# A Two-Helix Minibinder on a Tick Lipocalin: A Case Study in Molecular Recognition

## The target and the starting design

The target is a lipocalin/cytosolic fatty-acid binding domain-containing protein from the hard ticks (Ixodidae). Lipocalins are typically small β-barrels that hold ligands in a central cavity.

Target sequence: MAALVAFTFSAATFLTLSGALGQKVILMENFDPAQVEGMWYVVQRTASLYNDSAGCTTYNAKHKDGAIYEVEVDYMGKSNAMVKKMLRVVEDSDHPAQFYFADQDKRRVAVSFLGTDYKNWNVAYGYVFEGVPVYGVSSRTPVLDPKYLEEANEILKKNEVYGTMEICQPRQVK

The binder is a minibinder of 65 residues.

Starting binder sequence: MTRRENLKEILKIVVKKYTREEIVEGFPYFIDFYALFNGGLTDVDTSDDDAAIEYAESVLDEVEA

In silico complex, binder last:
Amino acid sequence: MAALVAFTFSAATFLTLSGALGQKVILMENFDPAQVEGMWYVVQRTASLYNDSAGCTTYNAKHKDGAIYEVEVDYMGKSNAMVKKMLRVVEDSDHPAQFYFADQDKRRVAVSFLGTDYKNWNVAYGYVFEGVPVYGVSSRTPVLDPKYLEEANEILKKNEVYGTMEICQPRQVK
Amino acid sequence: MTRRENLKEILKIVVKKYTREEIVEGFPYFIDFYALFNGGLTDVDTSDDDAAIEYAESVLDEVEA
Repeated sequence: MAALVAFTFSAATFLTLSGALGQKVILMENFDPAQVEGMWYVVQRTASLYNDSAGCTTYNAKHKDGAIYEVEVDYMGKSNAMVKKMLRVVEDSDHPAQFYFADQDKRRVAVSFLGTDYKNWNVAYGYVFEGVPVYGVSSRTPVLDPKYLEEANEILKKNEVYGTMEICQPRQVK
Repeated sequence: MTRRENLKEILKIVVKKYTREEIVEGFPYFIDFYALFNGGLTDVDTSDDDAAIEYAESVLDEVEA
């Protein structure tokens, strides 16, 4: 029973983001922001850059006023305590599937939706600095049916998002 | 790799497109963004912008050295 998982630490150690070149992603067409409101579980996302405490983030998005949405995020913070944070994001008037951080001048993308069926899964992409994006798959439920994860992964592949990703599952104690 | 070493590799990419001033200004958002989606940081208190900025500057000094 030889496990050939003595793999490519060199490959996993060198985070090769999709280049020094800015990556263009393909935003979802006909996006309806009202249908992505509510609770989401992040079930697959870019690997932790710090490699030690990924936690399973959840978020709850609500329309606030005009183009503004508030996103309540629960994540694993310092000392492995769950932390709650409120984010404000603004829908891009030119493309509704793209949202910027509200206190920025469109320079920092909080989320770009690459696809969603609204009821089960979404695929999102964002960045503060170009060249170092965060992306992944979120689910309406804590565990996503593998068929939906396969659909979501095809969207990531079509967008040529090459970074290493981790599956995030809630601890059994929940 | 250590958390500092990983951040150093990331900032090597970022300096190719952004000035030091832009990186320092954006770094509190960057750390918060990564903590929200990728897990928490234990080396820097993400609720303290001054601490986050000082940390970013110290790593940038190594990148630029």

Every structure and every verdict on binding below was computed; nothing was measured at the bench.

The starting design met the target mainly through two helices. On helix 1, R3 packed on the target's Y50 and formed a salt bridge with its D52, I10 packed on V132, V14 packed on F129, and K17 paired with E130. In the loop that followed, Y18 packed on the target's F129 and E130.

Helix 2 carried the larger share. Its E25 formed a salt bridge with the target's R108, and its D32 formed one with K85. Binder residues F30 and F33 lay against a nonpolar stretch that included the target's F101, V128, F129, V132 and V134. Near the end of the helix, N38 hydrogen-bonded to the target's T46. The surface to be matched was therefore mostly greasy and aromatic, with charged residues around it.

Each variant below is compared with the best design at that point.

## V14M/N38G

With V14M/N38G, the binder was expected to bind less tightly than the starting design. On helix 1, V14 had packed on the target's F129, and M14 reached V132 as well. On helix 2, N38 had hydrogen-bonded to T46, while G38 made only marginal contact with R45, Y50 and T57. Glycine has no side chain with which to replace the lost hydrogen bond, which may have contributed. The two replacements were made together, so neither can be blamed alone. The starting design remained the reference.

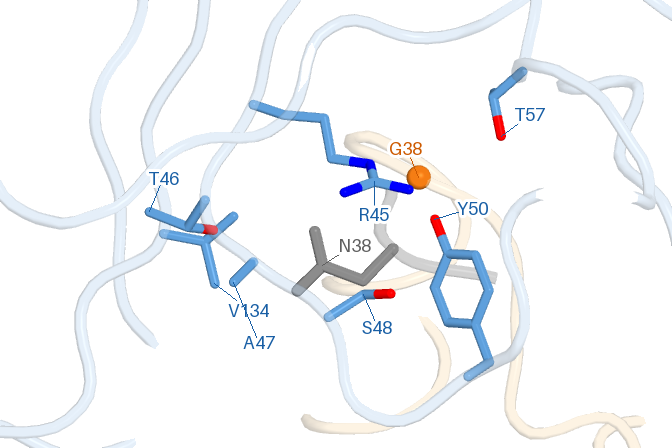
Close-up of N38G, with the old side chain in gray, the new one in orange and target residues, including R45, T46, Y50 and V134, in blue. Dashes in these pictures mark polar contacts in a single prediction; the text follows the consensus of the predictions, so the two can differ.

## D32E

Affinity of the binder for the target following D32E, with the starting design as reference, was predicted to be maintained. D32, on helix 2, formed a salt bridge with the target's K85. E32 kept that salt bridge and also packed against the lysine. Glutamate carries the same charge on a slightly longer side chain, which probably explains why little changed. The replacement was not carried forward.

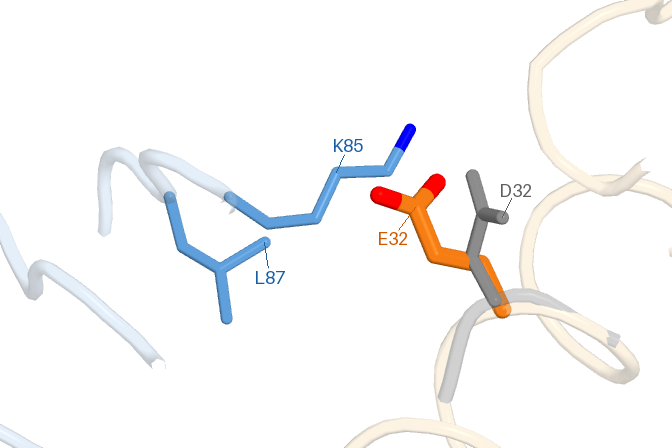
Close-up of D32E beside the target's K85 and L87.

## Y34E

With Y34E in place, predicted binding stayed level. Y34, on helix 2, had only grazed the target's V134. E34 instead hydrogen-bonded to S48 and packed on L49, and the binder's N38 picked up a hydrogen bond to R45. Against these gains, the binder's F30 lost its packing on V132. New polar contacts may simply have offset lost nonpolar ones. Y34 was retained.

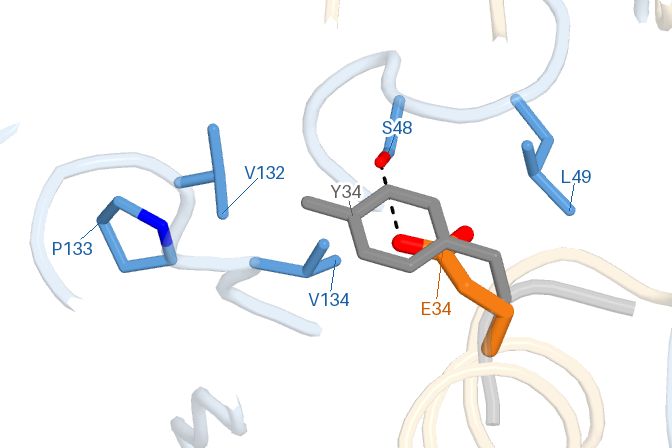
Close-up of Y34E near the target's S48, L49, V132 and V134.

## E25R

E25R was predicted to leave binding unchanged relative to the starting design. E25, on helix 2, had formed a salt bridge with the target's R108. R25 held no steady contact, as might be expected when one positive charge faces another. Binder residues K17 and Y18 also lost their packing on E130. The contacts alone would suggest a penalty, and they do not explain why none was predicted. E25 stayed in the design.

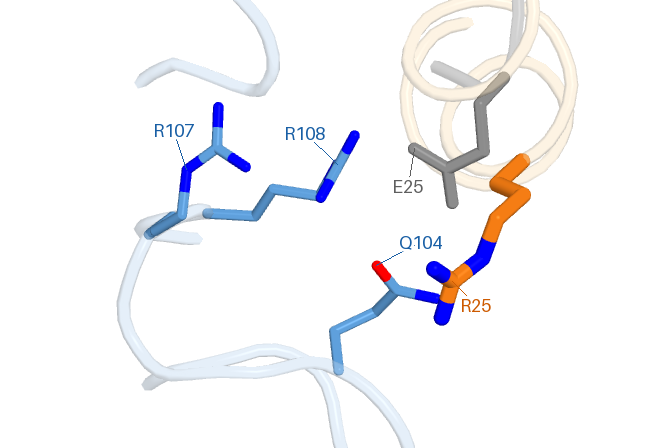
Close-up of E25R near the target's Q104, R107 and R108.

## N38V

The N38V variant of the binder was predicted to gain affinity. N38, near the end of helix 2, had hydrogen-bonded to the target's T46. V38 gave up that bond and packed on S48 and V134 instead. A compact nonpolar side chain probably suits the neighborhood of V134 better than a polar amide does. N38V was carried forward, and this variant became the best design so far.

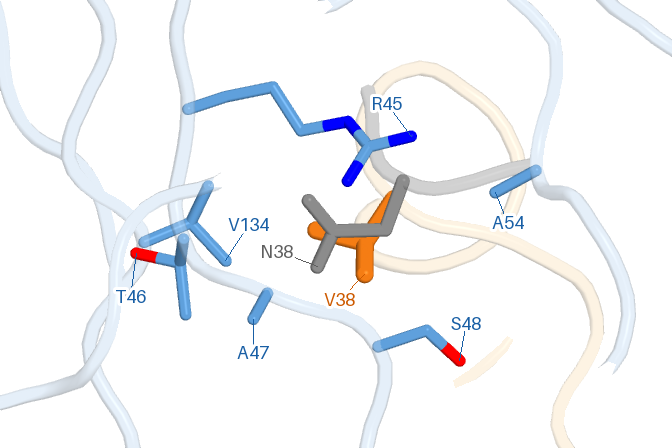
Close-up of N38V among the target's T46, S48, A54 and V134.

## F33Y/Y34W

Assessed with F33Y/Y34W, the binder was predicted to outperform the best design so far. Both positions lie on helix 2. F33 had packed on the target's F101, G126, V128 and V134. Y33 kept all of these contacts, added A110, and formed a hydrogen bond from its side chain to the backbone of A110. Next to it, Y34 had packed on V134, and W34 spread over T46, V132 and V134. A plausible reading is that added polarity at one position and a larger aromatic surface at the other both helped, but the pair was not separated. Both replacements were carried forward alongside V38.

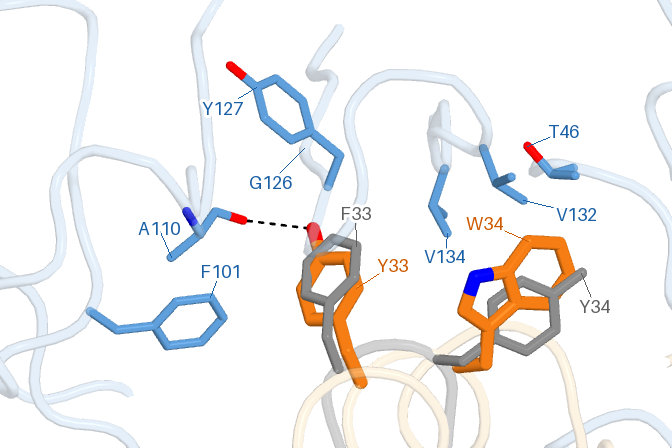
Close-up of F33Y/Y34W against the target's F101, A110, V132 and V134.

## R3W/E22Y

With R3W/E22Y, the binder was expected to bind much less tightly. On helix 1, R3 had both packed on the target's Y50 and formed a salt bridge with D52; W3 kept only the packing. At the start of helix 2, E22 had merely brushed F129, whereas Y22 packed on R107, R108 and F129. The binder also shifted on the target, and its I13 and F30 lost their packing on G131 and V132. Losing the charge pair with D52 may have contributed, but the two replacements cannot be judged separately. Neither was kept.

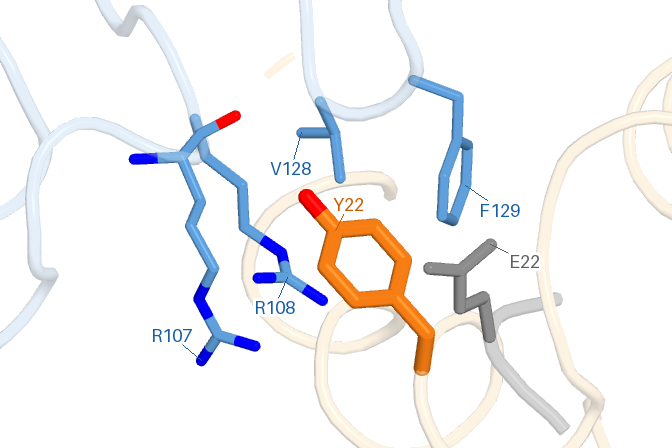
Close-up of E22Y beside the target's R107, R108 and F129.

## I10W

Affinity of the binder for the target following I10W, with the best design so far as reference, was predicted to decrease sharply. I10, on helix 1, packed on the target's V132, and so did W10. The changes appeared elsewhere. The binder shifted, its I13 lost contact with G131, its W34 lost T46 and its F37 lost T57. Tryptophan is much bulkier than isoleucine, and it was probably too large to fit here without disturbing its neighbors. I10 was retained.

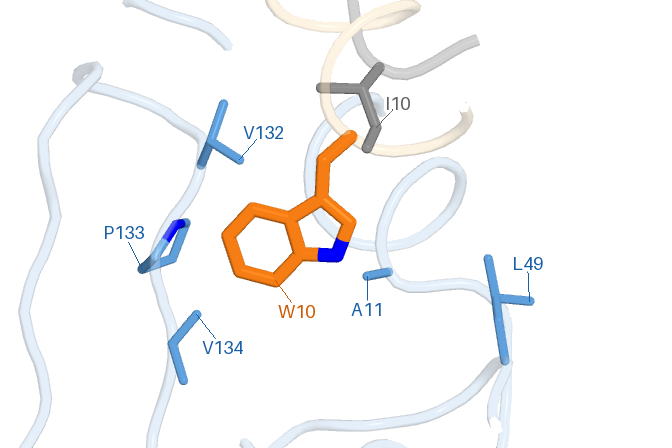
Close-up of I10W near the target's L49, V132 and V134.

## E25S

With E25S in place, predicted binding fell steeply. In the best design so far, E25 on helix 2 formed salt bridges with the target's R107 and R108. S25 hardly met R108. Serine is short and uncharged, so it cannot replace those charge pairs. That is at most a partial explanation, because E25R had also lost its salt bridge, in the starting design, with no predicted penalty. The size of this drop remains unexplained, and E25 was kept.

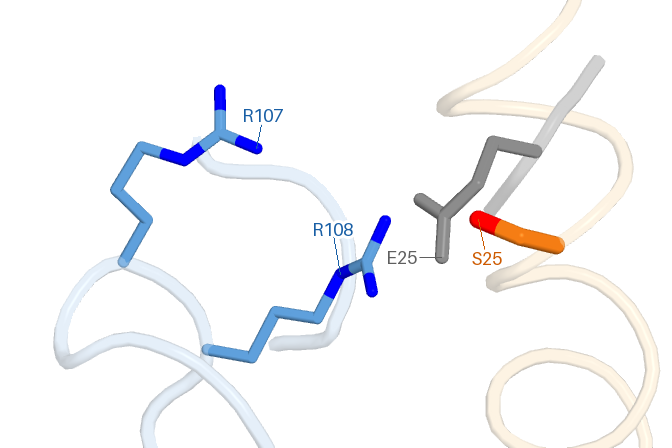
Close-up of E25S beside the target's R107 and R108.

## E22L

E22L was predicted to weaken binding severely relative to the best design so far. E22, at the start of helix 2, only brushed the target's F129. With L22, the modelling gave no placement firm enough for contacts to be read. Leucine removes a negative charge close to the target's basic R107 and R108, which may matter, but no contact confirms it. E22 stayed.

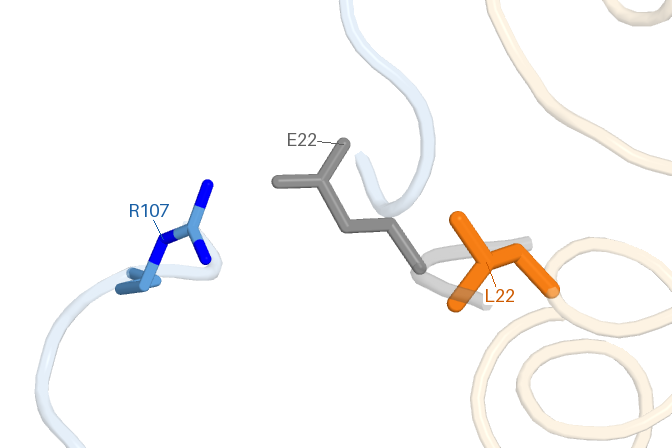
Close-up of E22L near the target's R107.

## W34Y/V38N

The W34Y/V38N variant of the binder was predicted to lose affinity. It returned two helix 2 positions to their starting residues while leaving Y33 in place. Y34 still packed on the target's V132 and V134 but no longer on T46. N38 formed hydrogen bonds with T46 and S48, but it gave up packing on S48 and V134. The additional hydrogen bonds apparently did not make up for the reduced nonpolar contact. How much each replacement contributed is unknown. W34 and V38 were retained.

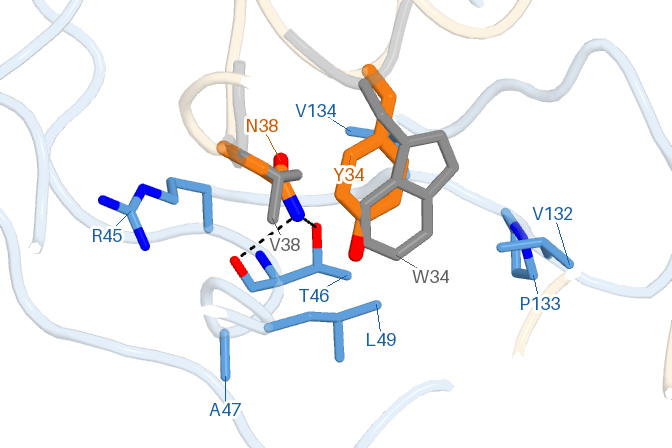
Close-up of W34Y/V38N near the target's T46, V132 and V134.

## V14M

Assessed with V14M alone, the binder was predicted to underperform the best design so far. V14, on helix 1, packed on the target's F129, and M14 packed on both F129 and V132. The wider contact brought no predicted benefit. Methionine is longer and more flexible than valine, and holding it in place may cost more than the extra contact returns. V14 was kept.

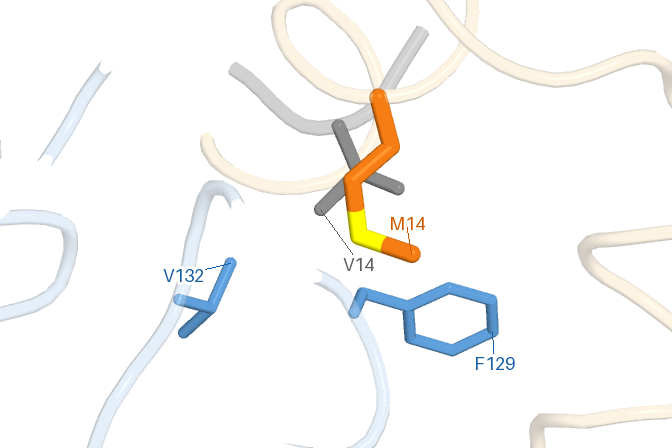
Close-up of V14M against the target's F129 and V132.

## E25H/F30Y

With E25H/F30Y, the binder was expected to bind far less tightly. Both positions are on helix 2. E25 had formed salt bridges with the target's R107 and R108, and F30 had packed on V128, F129 and V132. The variant had no reliable predicted placement, so its new contacts cannot be described. F30Y puts a polar hydroxyl on a side chain that had nonpolar neighbors, which is one possible cause, but E25H changed at the same time. Both original residues stayed.

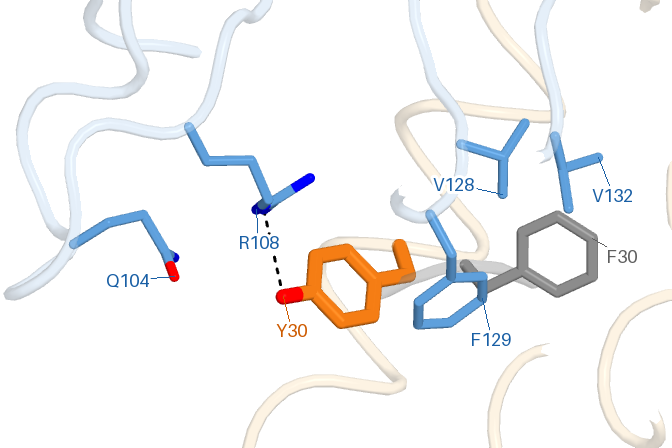
Close-up of F30Y near the target's V128, F129 and V132.

## N6F

Affinity of the binder for the target following N6F, with the best design so far as reference, was predicted to increase. N6, on helix 1, had packed on the target's Y50 alone. F6 packed on L15, L49 and Y50, and the binder's G39 and L41 gained contacts with Y50 too. E25 lost its salt bridge with R107. A nonpolar aromatic ring probably suits this greasy patch better than asparagine's amide. N6F was carried forward, joining Y33, W34 and V38.

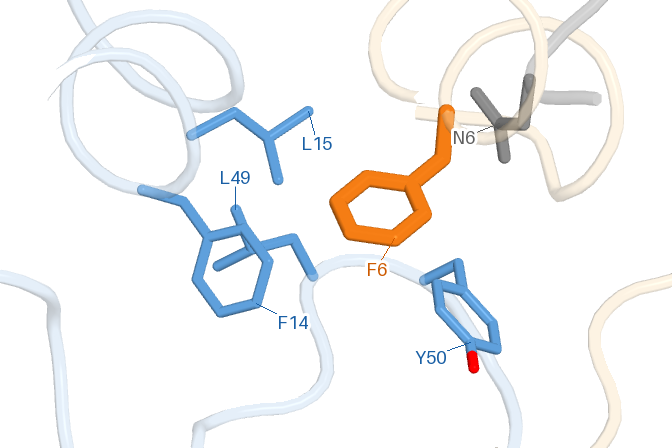
Close-up of N6F against the target's L15, L49 and Y50.

## E9L/V38W

With E9L/V38W in place, predicted binding fell sharply. On helix 1, E9 had no steady contact with the target, and L9 made only slight ones with A11, L15 and L49. On helix 2, V38 had packed on T46, S48 and V134. W38 kept those contacts and added F14 and R45. Meanwhile, the binder's Y33 lost both its packing on F101 and its hydrogen bond to A110, and F30 lost V132. The bulk of tryptophan may have displaced these neighbors, though E9L could also have played a part. Neither replacement was kept.

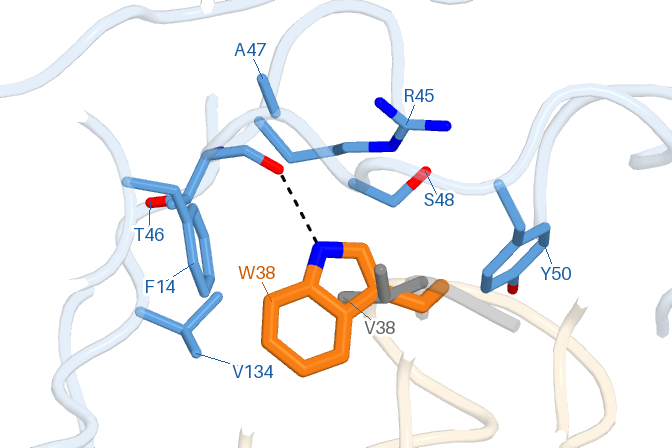
Close-up of V38W among the target's F14, R45, T46, S48 and V134.

## F27Q

F27Q was predicted to weaken binding greatly relative to the best design so far. F27, on helix 2, had only brushed the target's F129. With Q27, no dependable placement was predicted. The replacement exchanges an aromatic ring for a polar amide, which may be poorly suited to this spot, but so slight a contact does not account for so large a loss. F27 was retained.

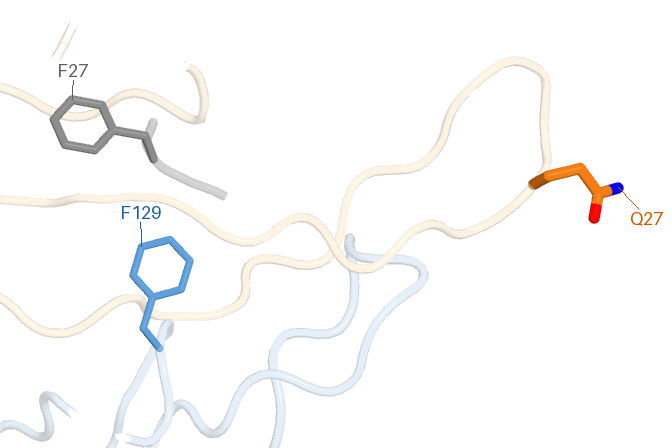
Close-up of F27Q near the target's F129, with the variant laid onto the earlier design's pose.

## L36W

The L36W variant of the binder was predicted to lose affinity. L36, on helix 2, had packed on the target's V73, Y75, K85 and L87, and its backbone had hydrogen-bonded to T57. W36 reached a different set that included Y59, V71, V89 and V111, but it lost Y75, K85 and the bond to T57. The binder's Y33 also lost its contacts with A110, and W34 lost V132. Tryptophan's extra size probably came at the expense of these neighboring contacts. L36 stayed.

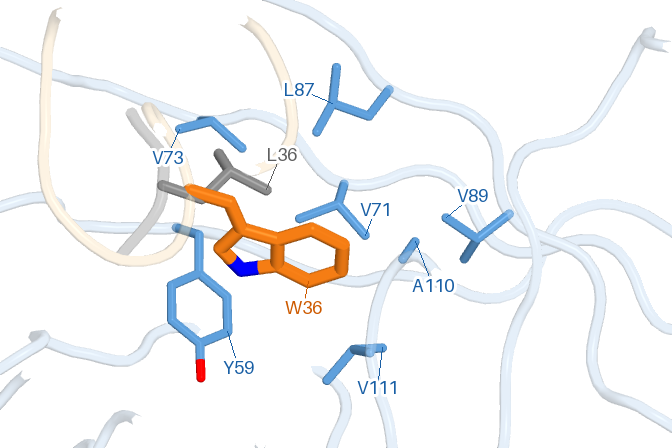
Close-up of L36W among the target's Y59, V71, V73, L87 and V111, with the old binder laid onto the new pose.

## The final design

The best design overall carried N6F, F33Y, Y34W and N38V. It was predicted to bind far better than the starting design, with a confidently modelled interface.

Final binder sequence: MTRREFLKEILKIVVKKYTREEIVEGFPYFIDYWALFVGGLTDVDTSDDDAAIEYAESVLDEVEA

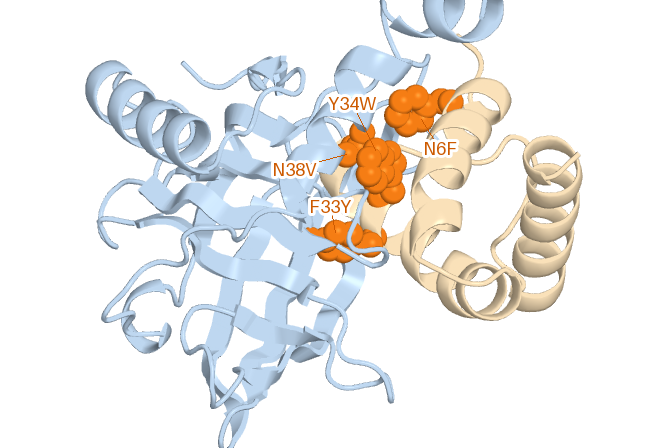
The whole final complex, with the target in pale blue, the binder in pale orange and the side chains that differ from the start as orange spheres.

## What this target wants from a binder

The predictions favor a binder whose second helix presents a nonpolar, largely aromatic face to the target, supported by a smaller greasy patch on the first.

On helix 2, position 38 favors a compact nonpolar side chain. Valine was predicted to improve on asparagine, while glycine and tryptophan appeared only in weaker variants that also carried another change. Tyrosine at 33 and tryptophan at 34 are favored as a pair, since their separate contributions are unknown. Leucine at 36 fits better than tryptophan. F27 and F30 are best left alone, although the evidence on F30 is clouded by the simultaneous change at E25.

On helix 1, position 6 favors an aromatic ring against the target's L15, L49 and Y50. Positions 10 and 14 favor the branched isoleucine and valine already present over a bulky tryptophan or a flexible methionine.

Charge matters around the edges. An acidic residue at 32 suits the target's K85, and aspartate and glutamate were predicted to serve equally well. Keeping E22 is the safer choice. So is keeping E25, although arginine was tolerated there in the starting design. R3 pairs with the target's D52, but its importance was never tested alone.

What to avoid, on these predictions, is size or contact for its own sake. Several variants touched more of the target at the altered position and were still expected to bind less well, often as neighboring contacts were lost.